Designing a minibinder for UPF0235 protein ENN85_05620

A loop methionine, with acidic side chains nearby, marks the binding site on UPF0235 protein ENN85_05620 from Methanomicrobiales. The binder is a 73-residue helical miniprotein. All structures and binding effects here are computed rather than measured, so they may be mistaken.

Target sequence: MFAQAIQEDETGAIISLDVSPGARKDRFPAGYNEWRKSISCQIRAPPVEGKANKAIQAAVASALGVPKADVAIISGATSSQKRVRIEMMTKDEVIARLSPAFAPGHAP

Starting binder: SELEELIERLKKSIARSRKSRGKVIKKYLKKVAAGGGEVSEAAMRRLIEQLEIYYAMERRARALLRKAEAELQ

Predicted starting complex, target first:
Amino acid sequence: MFAQAIQEDETGAIISLDVSPGARKDRFPAGYNEWRKSISCQIRAPPVEGKANKAIQAAVASALGVPKADVAIISGATSSQKRVRIEMMTKDEVIARLSPAFAPGHAP
Amino acid sequence: SELEELIERLKKSIARSRKSRGKVIKKYLKKVAAGGGEVSEAAMRRLIEQLEIYYAMERRARALLRKAEAELQ
Repeated sequence: MFAQAIQEDETGAIISLDVSPGARKDRFPAGYNEWRKSISCQIRAPPVEGKANKAIQAAVASALGVPKADVAIISGATSSQKRVRIEMMTKDEVIARLSPAFAPGHAP
Repeated sequence: SELEELIERLKKSIARSRKSRGKVIKKYLKKVAAGGGEVSEAAMRRLIEQLEIYYAMERRARALLRKAEAELQ
């Protein structure tokens, strides 16, 4: 279940991401990797840290309806396995915002 | 200090939430005006849900800010 990718602390929700750079289009959420317990994130940007990280922040912020400044990459800056913090959002709020993308029969 | 950095971070988060609420309201009103004043229930519901999230985020940031400021003394 994708909720296993989401934790929280006092300053926000923390999402574990499995990033695929160089995709045909930006897409988040792009599925759930059960083995890695991470939500898939597809970005068109090449796997160059500055470009990929900015694209990740934009895609996550757009999906959650928050400013990009509220999305911080907190680990995995040079890795496809990244963690992002969403400033002052709870785990339950993130789950609610992402649940439609994981509903049975929902085609992305 | 880490505590002082958290305080500044929280102040910025509060300011962003307030600014974001203003932006989404303005965007909604521009859409209503462009559509001749007609109001979509679905669009209004999405606006209210977005505002509630920003308000809740701000409330949490203010509560943590008060706690952090008290610990700084």

Initially, the binder's Leu10, Met57 and Ala61 rest against that methionine, target Met88. Helix 1 of the binder reaches target Thr11, Asp70 and Glu87, while helix 2 runs from target Gly65 and Arg97 toward Glu10. Each trial edits the parent, meaning the best design so far.

Trial 1. What do R16N and R60E do together? Result: Predicted binding is much weaker, with no reliable pose. In the parent, binder Arg16 on helix 1 forms a salt bridge with target Asp70. Binder Arg60 on helix 2 forms another with target Glu93 and hydrogen-bonds to the Met88 backbone. Asparagine removes a positive charge and glutamate reverses one, probably a poor match for these acids, though the effects cannot be separated.

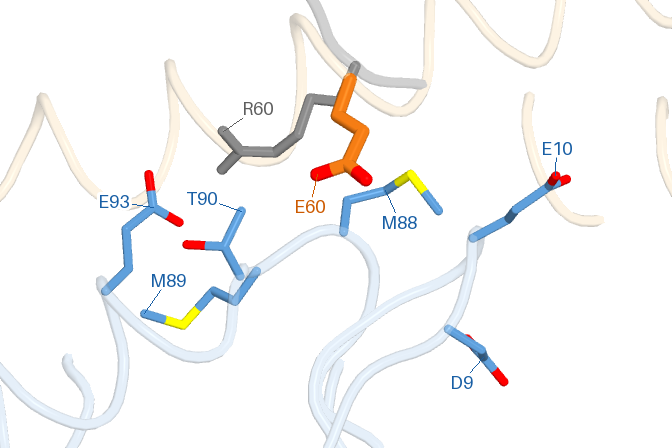
R60E on the parent's pose near target Glu10, Met88, Thr90 and Glu93, with the old side chain gray, the new one orange and target residues blue. Each close-up shows one of several predicted models, with close polar atoms joined by dashes; the text follows the consensus of the predictions, so the two can differ.

Trial 2. How does the binder fare with S13I and L64M? Result: The pair is predicted to be deleterious. Binder Ser13 on helix 1 only grazes the target, whereas isoleucine packs against target Glu87 and Met88. On helix 2, Met64 keeps leucine's contact with target Glu10 and adds Thr11 and Met88. However, binder Arg9 stops packing on target Glu87, and binder Met57 leaves target Met89, so the added bulk may disturb the existing fit.

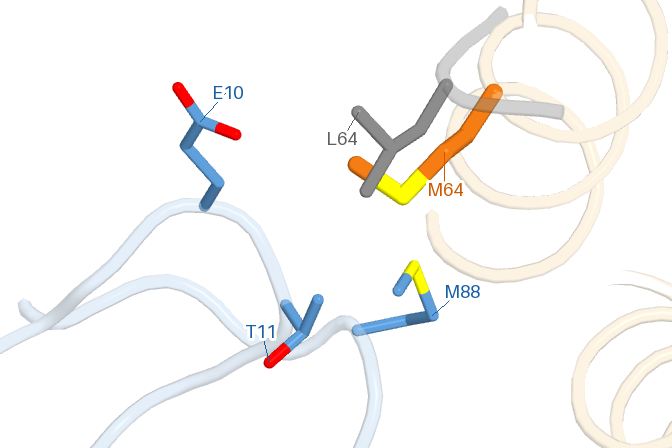
L64M beside target Glu10, Thr11 and Met88.

Trial 3. What follows from R9H with S13A? Result: Predicted binding is far weaker, and the binder sits differently. The parent's Arg9, on helix 1, hydrogen-bonds to target Thr11 and forms a salt bridge with Glu87, despite the like charge of nearby target Arg85. Neither His9 nor Ala13 holds a steady contact. The shorter, mostly uncharged histidine is a plausible cause, but the alanine may contribute.

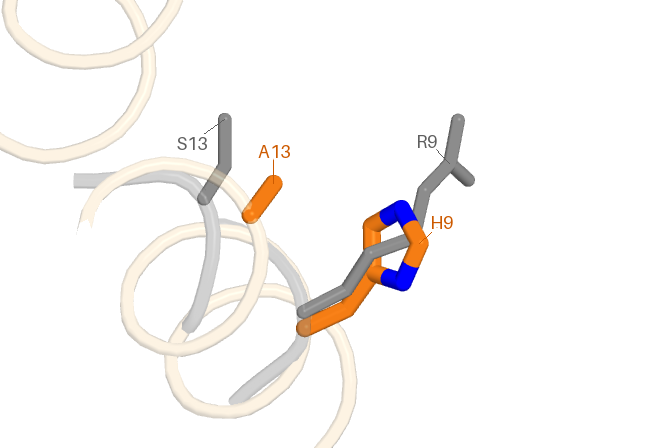
R9H and S13A with parent and variant superimposed, and no target residue close enough to draw.

Trial 4. What is the effect of L6M alone? Result: The edit is predicted to be strongly deleterious. Binder Leu6, early in helix 1, just brushes target Thr11, and methionine packs against it. Binder Leu64 gains contact with target Met88, while binder Met57 loses target Met89. These modest shifts do not explain so large a drop.

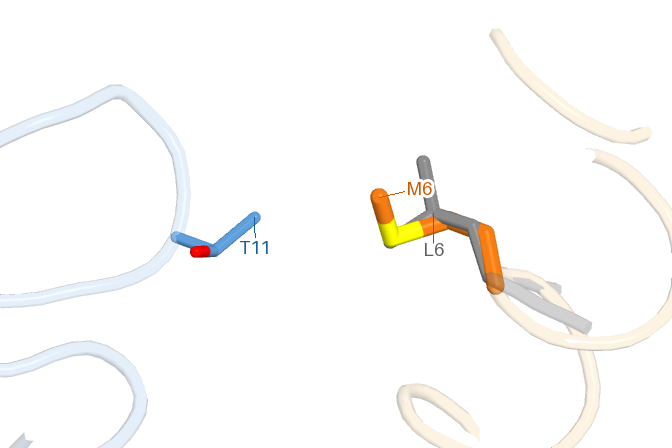
L6M next to target Thr11.

Trial 5. How do Y28F and R66E affect the design? Result: Together they are predicted to be neutral. Binder position 28 on helix 1 loses a hydroxyl, and position 66 on helix 2 reverses its charge. Neither touches the target steadily before or after, which likely explains the tolerance.

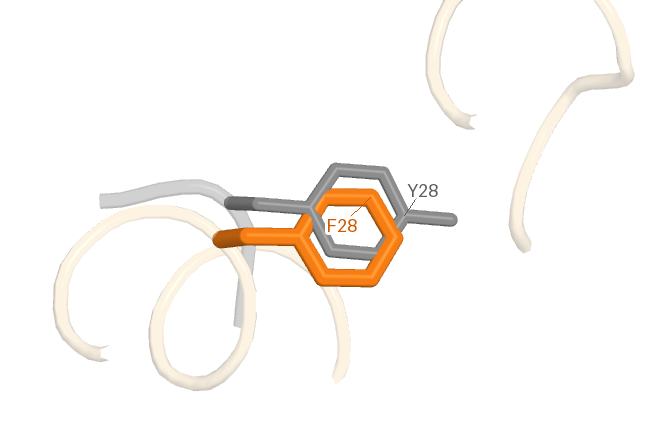
Y28F, with no target residue close enough to draw.

Trial 6. What happens with R16V and L64V? Result: Predicted binding is much weaker, and no dependable pose emerges. In the parent, binder Arg16 lies against target Ala69 and pairs with Asp70, while binder Leu64 rests on target Glu10. Valine cannot form a salt bridge, has less reach and is less suited to helices, so either edit could be responsible.

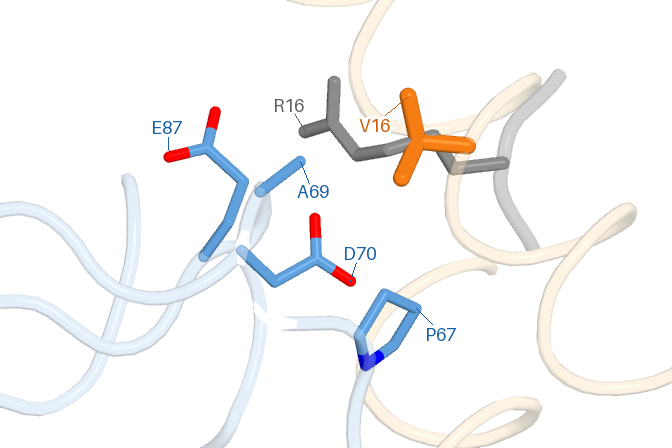
R16V on the parent's pose near target Pro67, Ala69, Asp70 and Glu87.

Trial 7. What does I53L do? Result: Predicted binding is stronger, and this design becomes the parent. Binder Ile53 on helix 2 packs against target Arg97, whereas leucine packs against target Met89 and Glu93. The side chains are the same size, but leucine branches farther from the backbone, which probably suits both the helix and the greasy surface of Met89.

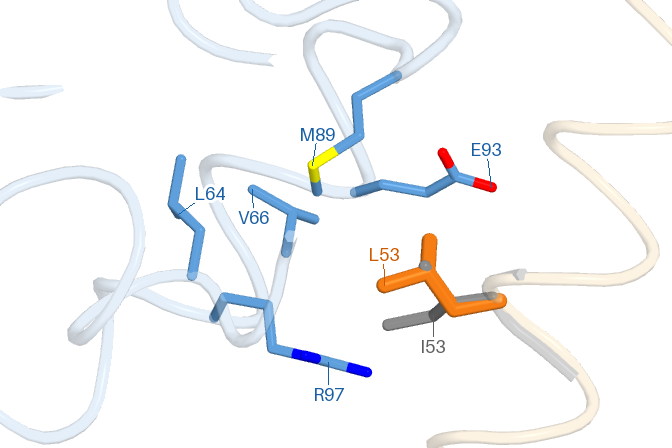
I53L among target Val66, Met89, Glu93 and Arg97.

Trial 8. How does R16P combine with L53Y? Result: The combination is predicted to be highly deleterious and leaves the pose uncertain. Proline cannot keep binder Arg16's salt bridge to target Asp70 and tends to break helices. Tyrosine may be too large for the spot binder Leu53 fills against target Met89 and Glu93. The trial does not tell these explanations apart.

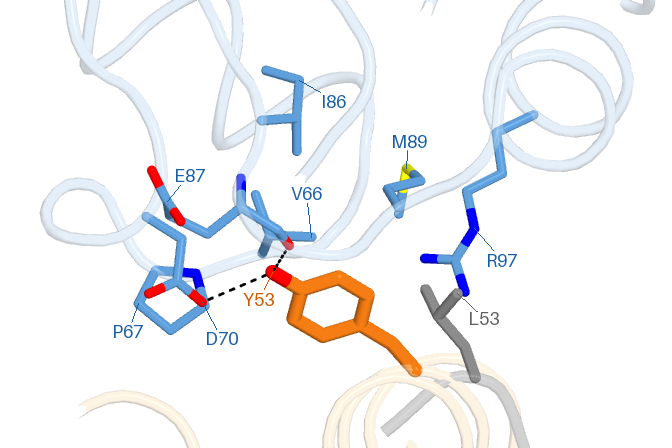
L53Y with target Val66, Pro67, Met89 and Arg97 among the residues drawn.

Trial 9. What comes of R46Q? Result: Predicted binding is about the same, and the parent stays. Neither arginine nor glutamine at this position on binder helix 2 makes a lasting target contact, so the charge seems dispensable.

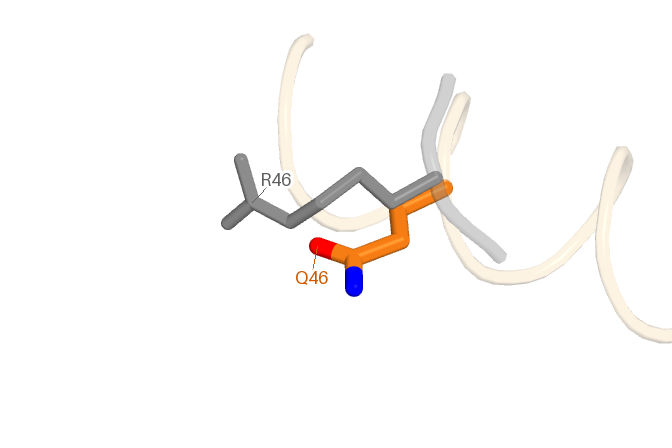
R46Q, with no target residue within drawing range.

Trial 10. What is the effect of R60G? Result: Predicted binding is far weaker, and the pose changes. Binder Arg60 hydrogen-bonds to the backbone of target Met88, packs on Thr90 and pairs with Glu93. Glycine keeps none of this and may also loosen the helix. This single edit shows that position 60 matters, and suggests that R60E contributed in trial 1.

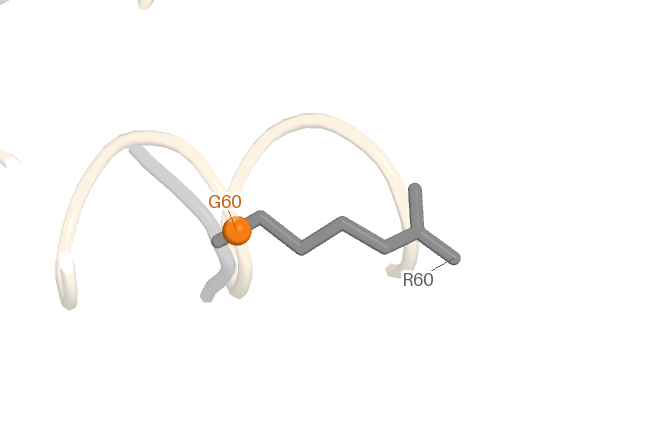
R60G with parent and variant superimposed, and no target residue close enough to draw.

Trial 11. How do L6Q and Q50V fare? Result: They are predicted to be strongly deleterious, yielding no trustworthy pose. The parent's Gln50, on helix 2, hydrogen-bonds to target Arg97 and the Gly65 backbone, which a valine side chain cannot do. That loss is a reasonable explanation, but glutamine in place of binder Leu6, near target Thr11, may also matter.

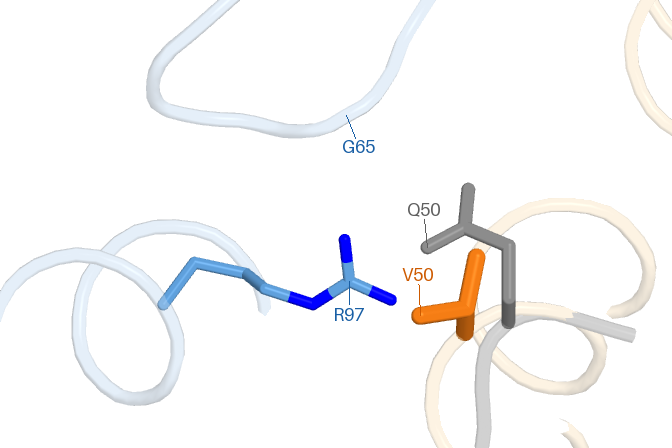
Q50V on the parent's pose beside target Gly65 and Arg97.

Trial 12. What happens when R9E accompanies L64A? Result: Predicted binding is much weaker, with no convincing pose. Glutamate at binder position 9 might suit target Arg85, but it would replace the salt bridge to Glu87 with repulsion. Alanine removes most of the side chain that binder Leu64 lays against target Glu10. Either change could account for the outcome.

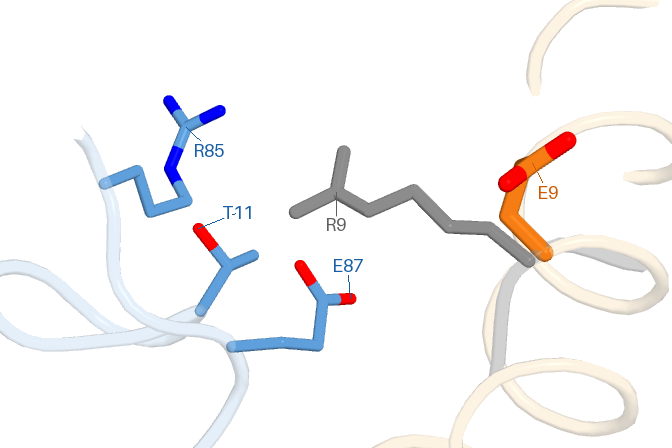
R9E on the parent's pose near target Thr11, Arg85 and Glu87.

Trial 13. What does A34R do? Result: The edit is predicted to be neutral and is not kept. Binder position 34, late in helix 1, stays clear of the target with either residue, so the added charge apparently finds no partner.

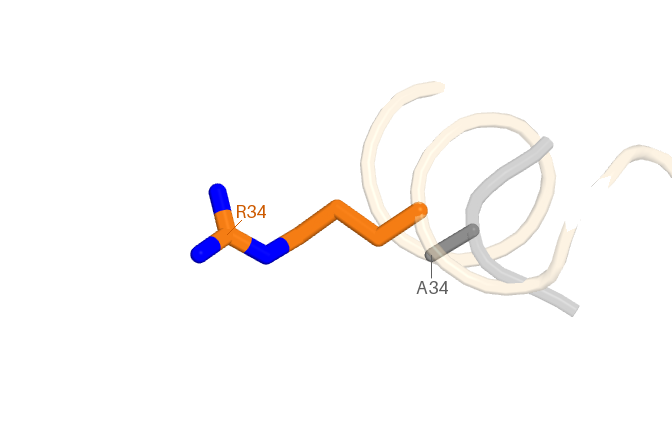
A34R, with no target residue near enough to draw.

Trial 14. How does L53V compare with the parent? Result: Predicted binding is far weaker. Binder Leu53 packs on target Met89 and Glu93, but valine only skims Met89 and Arg97. Binder Met57 also loses its contact with target Met89. Valine branches like the original isoleucine but is a carbon smaller, and probably fails to fill the space.

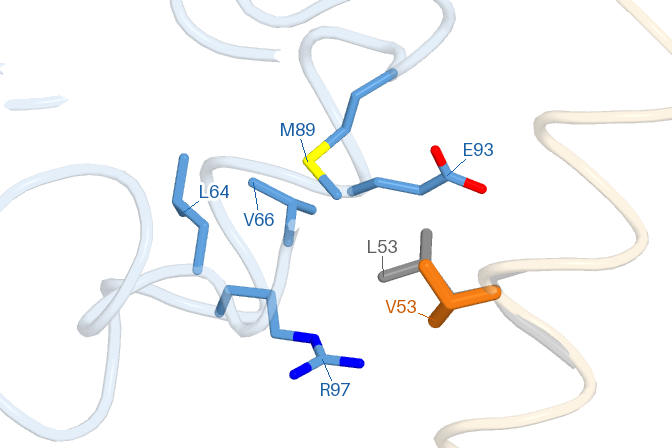
L53V among target Val66, Met89, Glu93 and Arg97.

Trial 15. What follows from E49L? Result: Predicted binding is essentially unchanged, so glutamate stays. Both side chains at this position on binder helix 2 make only glancing contact with target Arg97. Despite its opposite charge, the glutamate appears to add little.

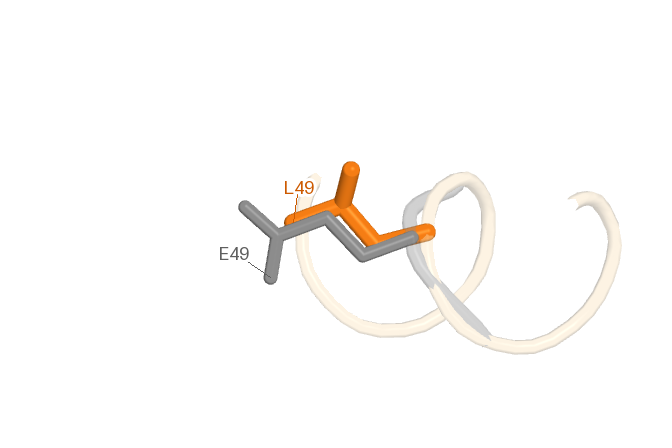
E49L, with no target residue drawn.

Trial 16. What do L6Y and Q50N do together? Result: The pair is predicted to be beneficial, and both edits enter the parent. Binder Tyr6 packs against target Thr11, which leucine only brushes. The shorter Asn50 keeps glutamine's hydrogen bond to target Arg97 but gives up the one to Gly65. The backbone of binder Glu49 now bonds to target Arg97, and binder Leu64 reaches target Met88, while binder Arg9 and Leu10 stop packing on target Glu87 and Met88, respectively. Neither edit can take the credit alone, and Thr11 packing is an incomplete explanation because L6M also provides it.

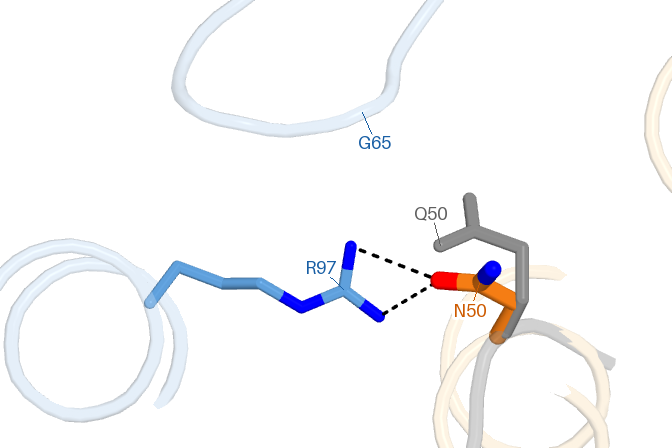
Q50N beside target Gly65 and Arg97.

Trial 17. What is the effect of L64V alone? Result: Predicted binding is much weaker, and the pose cannot be placed reliably. Binder Leu64 now rests on target Glu10 and Met88, a span that valine is probably too short to cover. This edit may therefore have contributed in trial 6, although the parent differs.

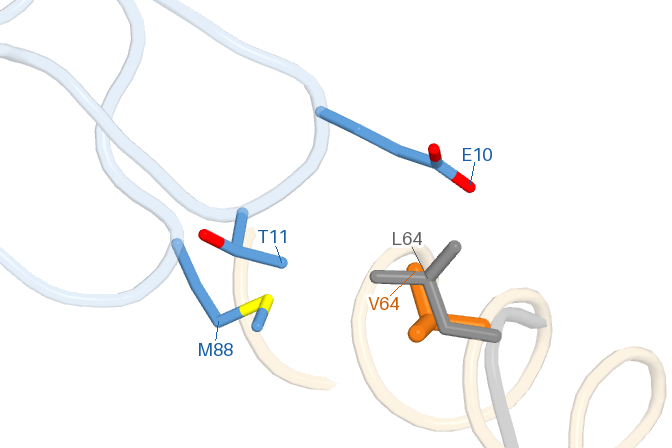
L64V on the parent's pose near target Glu10, Thr11 and Met88.

The best design is that of trial 16, carrying L6Y, Q50N and I53L. Its predicted binding is far stronger than that of the starting binder, and its interface is modelled with confidence.

Final binder: SELEEYIERLKKSIARSRKSRGKVIKKYLKKVAAGGGEVSEAAMRRLIENLELYYAMERRARALLRKAEAELQ

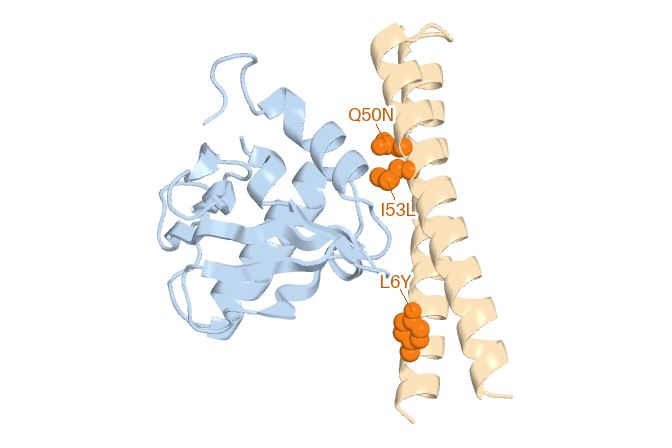
The final complex, with the target pale blue, the binder pale orange and side chains that differ from the start shown as orange spheres.

What does this target want from a binder? The predictions favor nonpolar cover for target Met88 and Met89, supplied by binder Leu53, Met57, Ala61 and Leu64. Single edits support leucine at 53 and 64. Binder Met57 and Ala61 are untested, as is Tyr54, which hydrogen-bonds to the target's Gly65 backbone.

Around this patch, the predictions favor binder arginines at 9, 16 and 60, paired with target Glu87, Asp70 and Glu93, respectively. Only Arg60 is tested alone. Binder Tyr6 against target Thr11 and Asn50 bonded to target Arg97 are favored as a pair.

The changes to avoid are valine at binder position 53 or 64, glycine at 60, methionine at 6 and, less certainly, losing the other interface arginines or the polar side chain at 50. Binder positions 28, 34, 46, 49 and 66 tolerate the edits tried, with no predicted gain.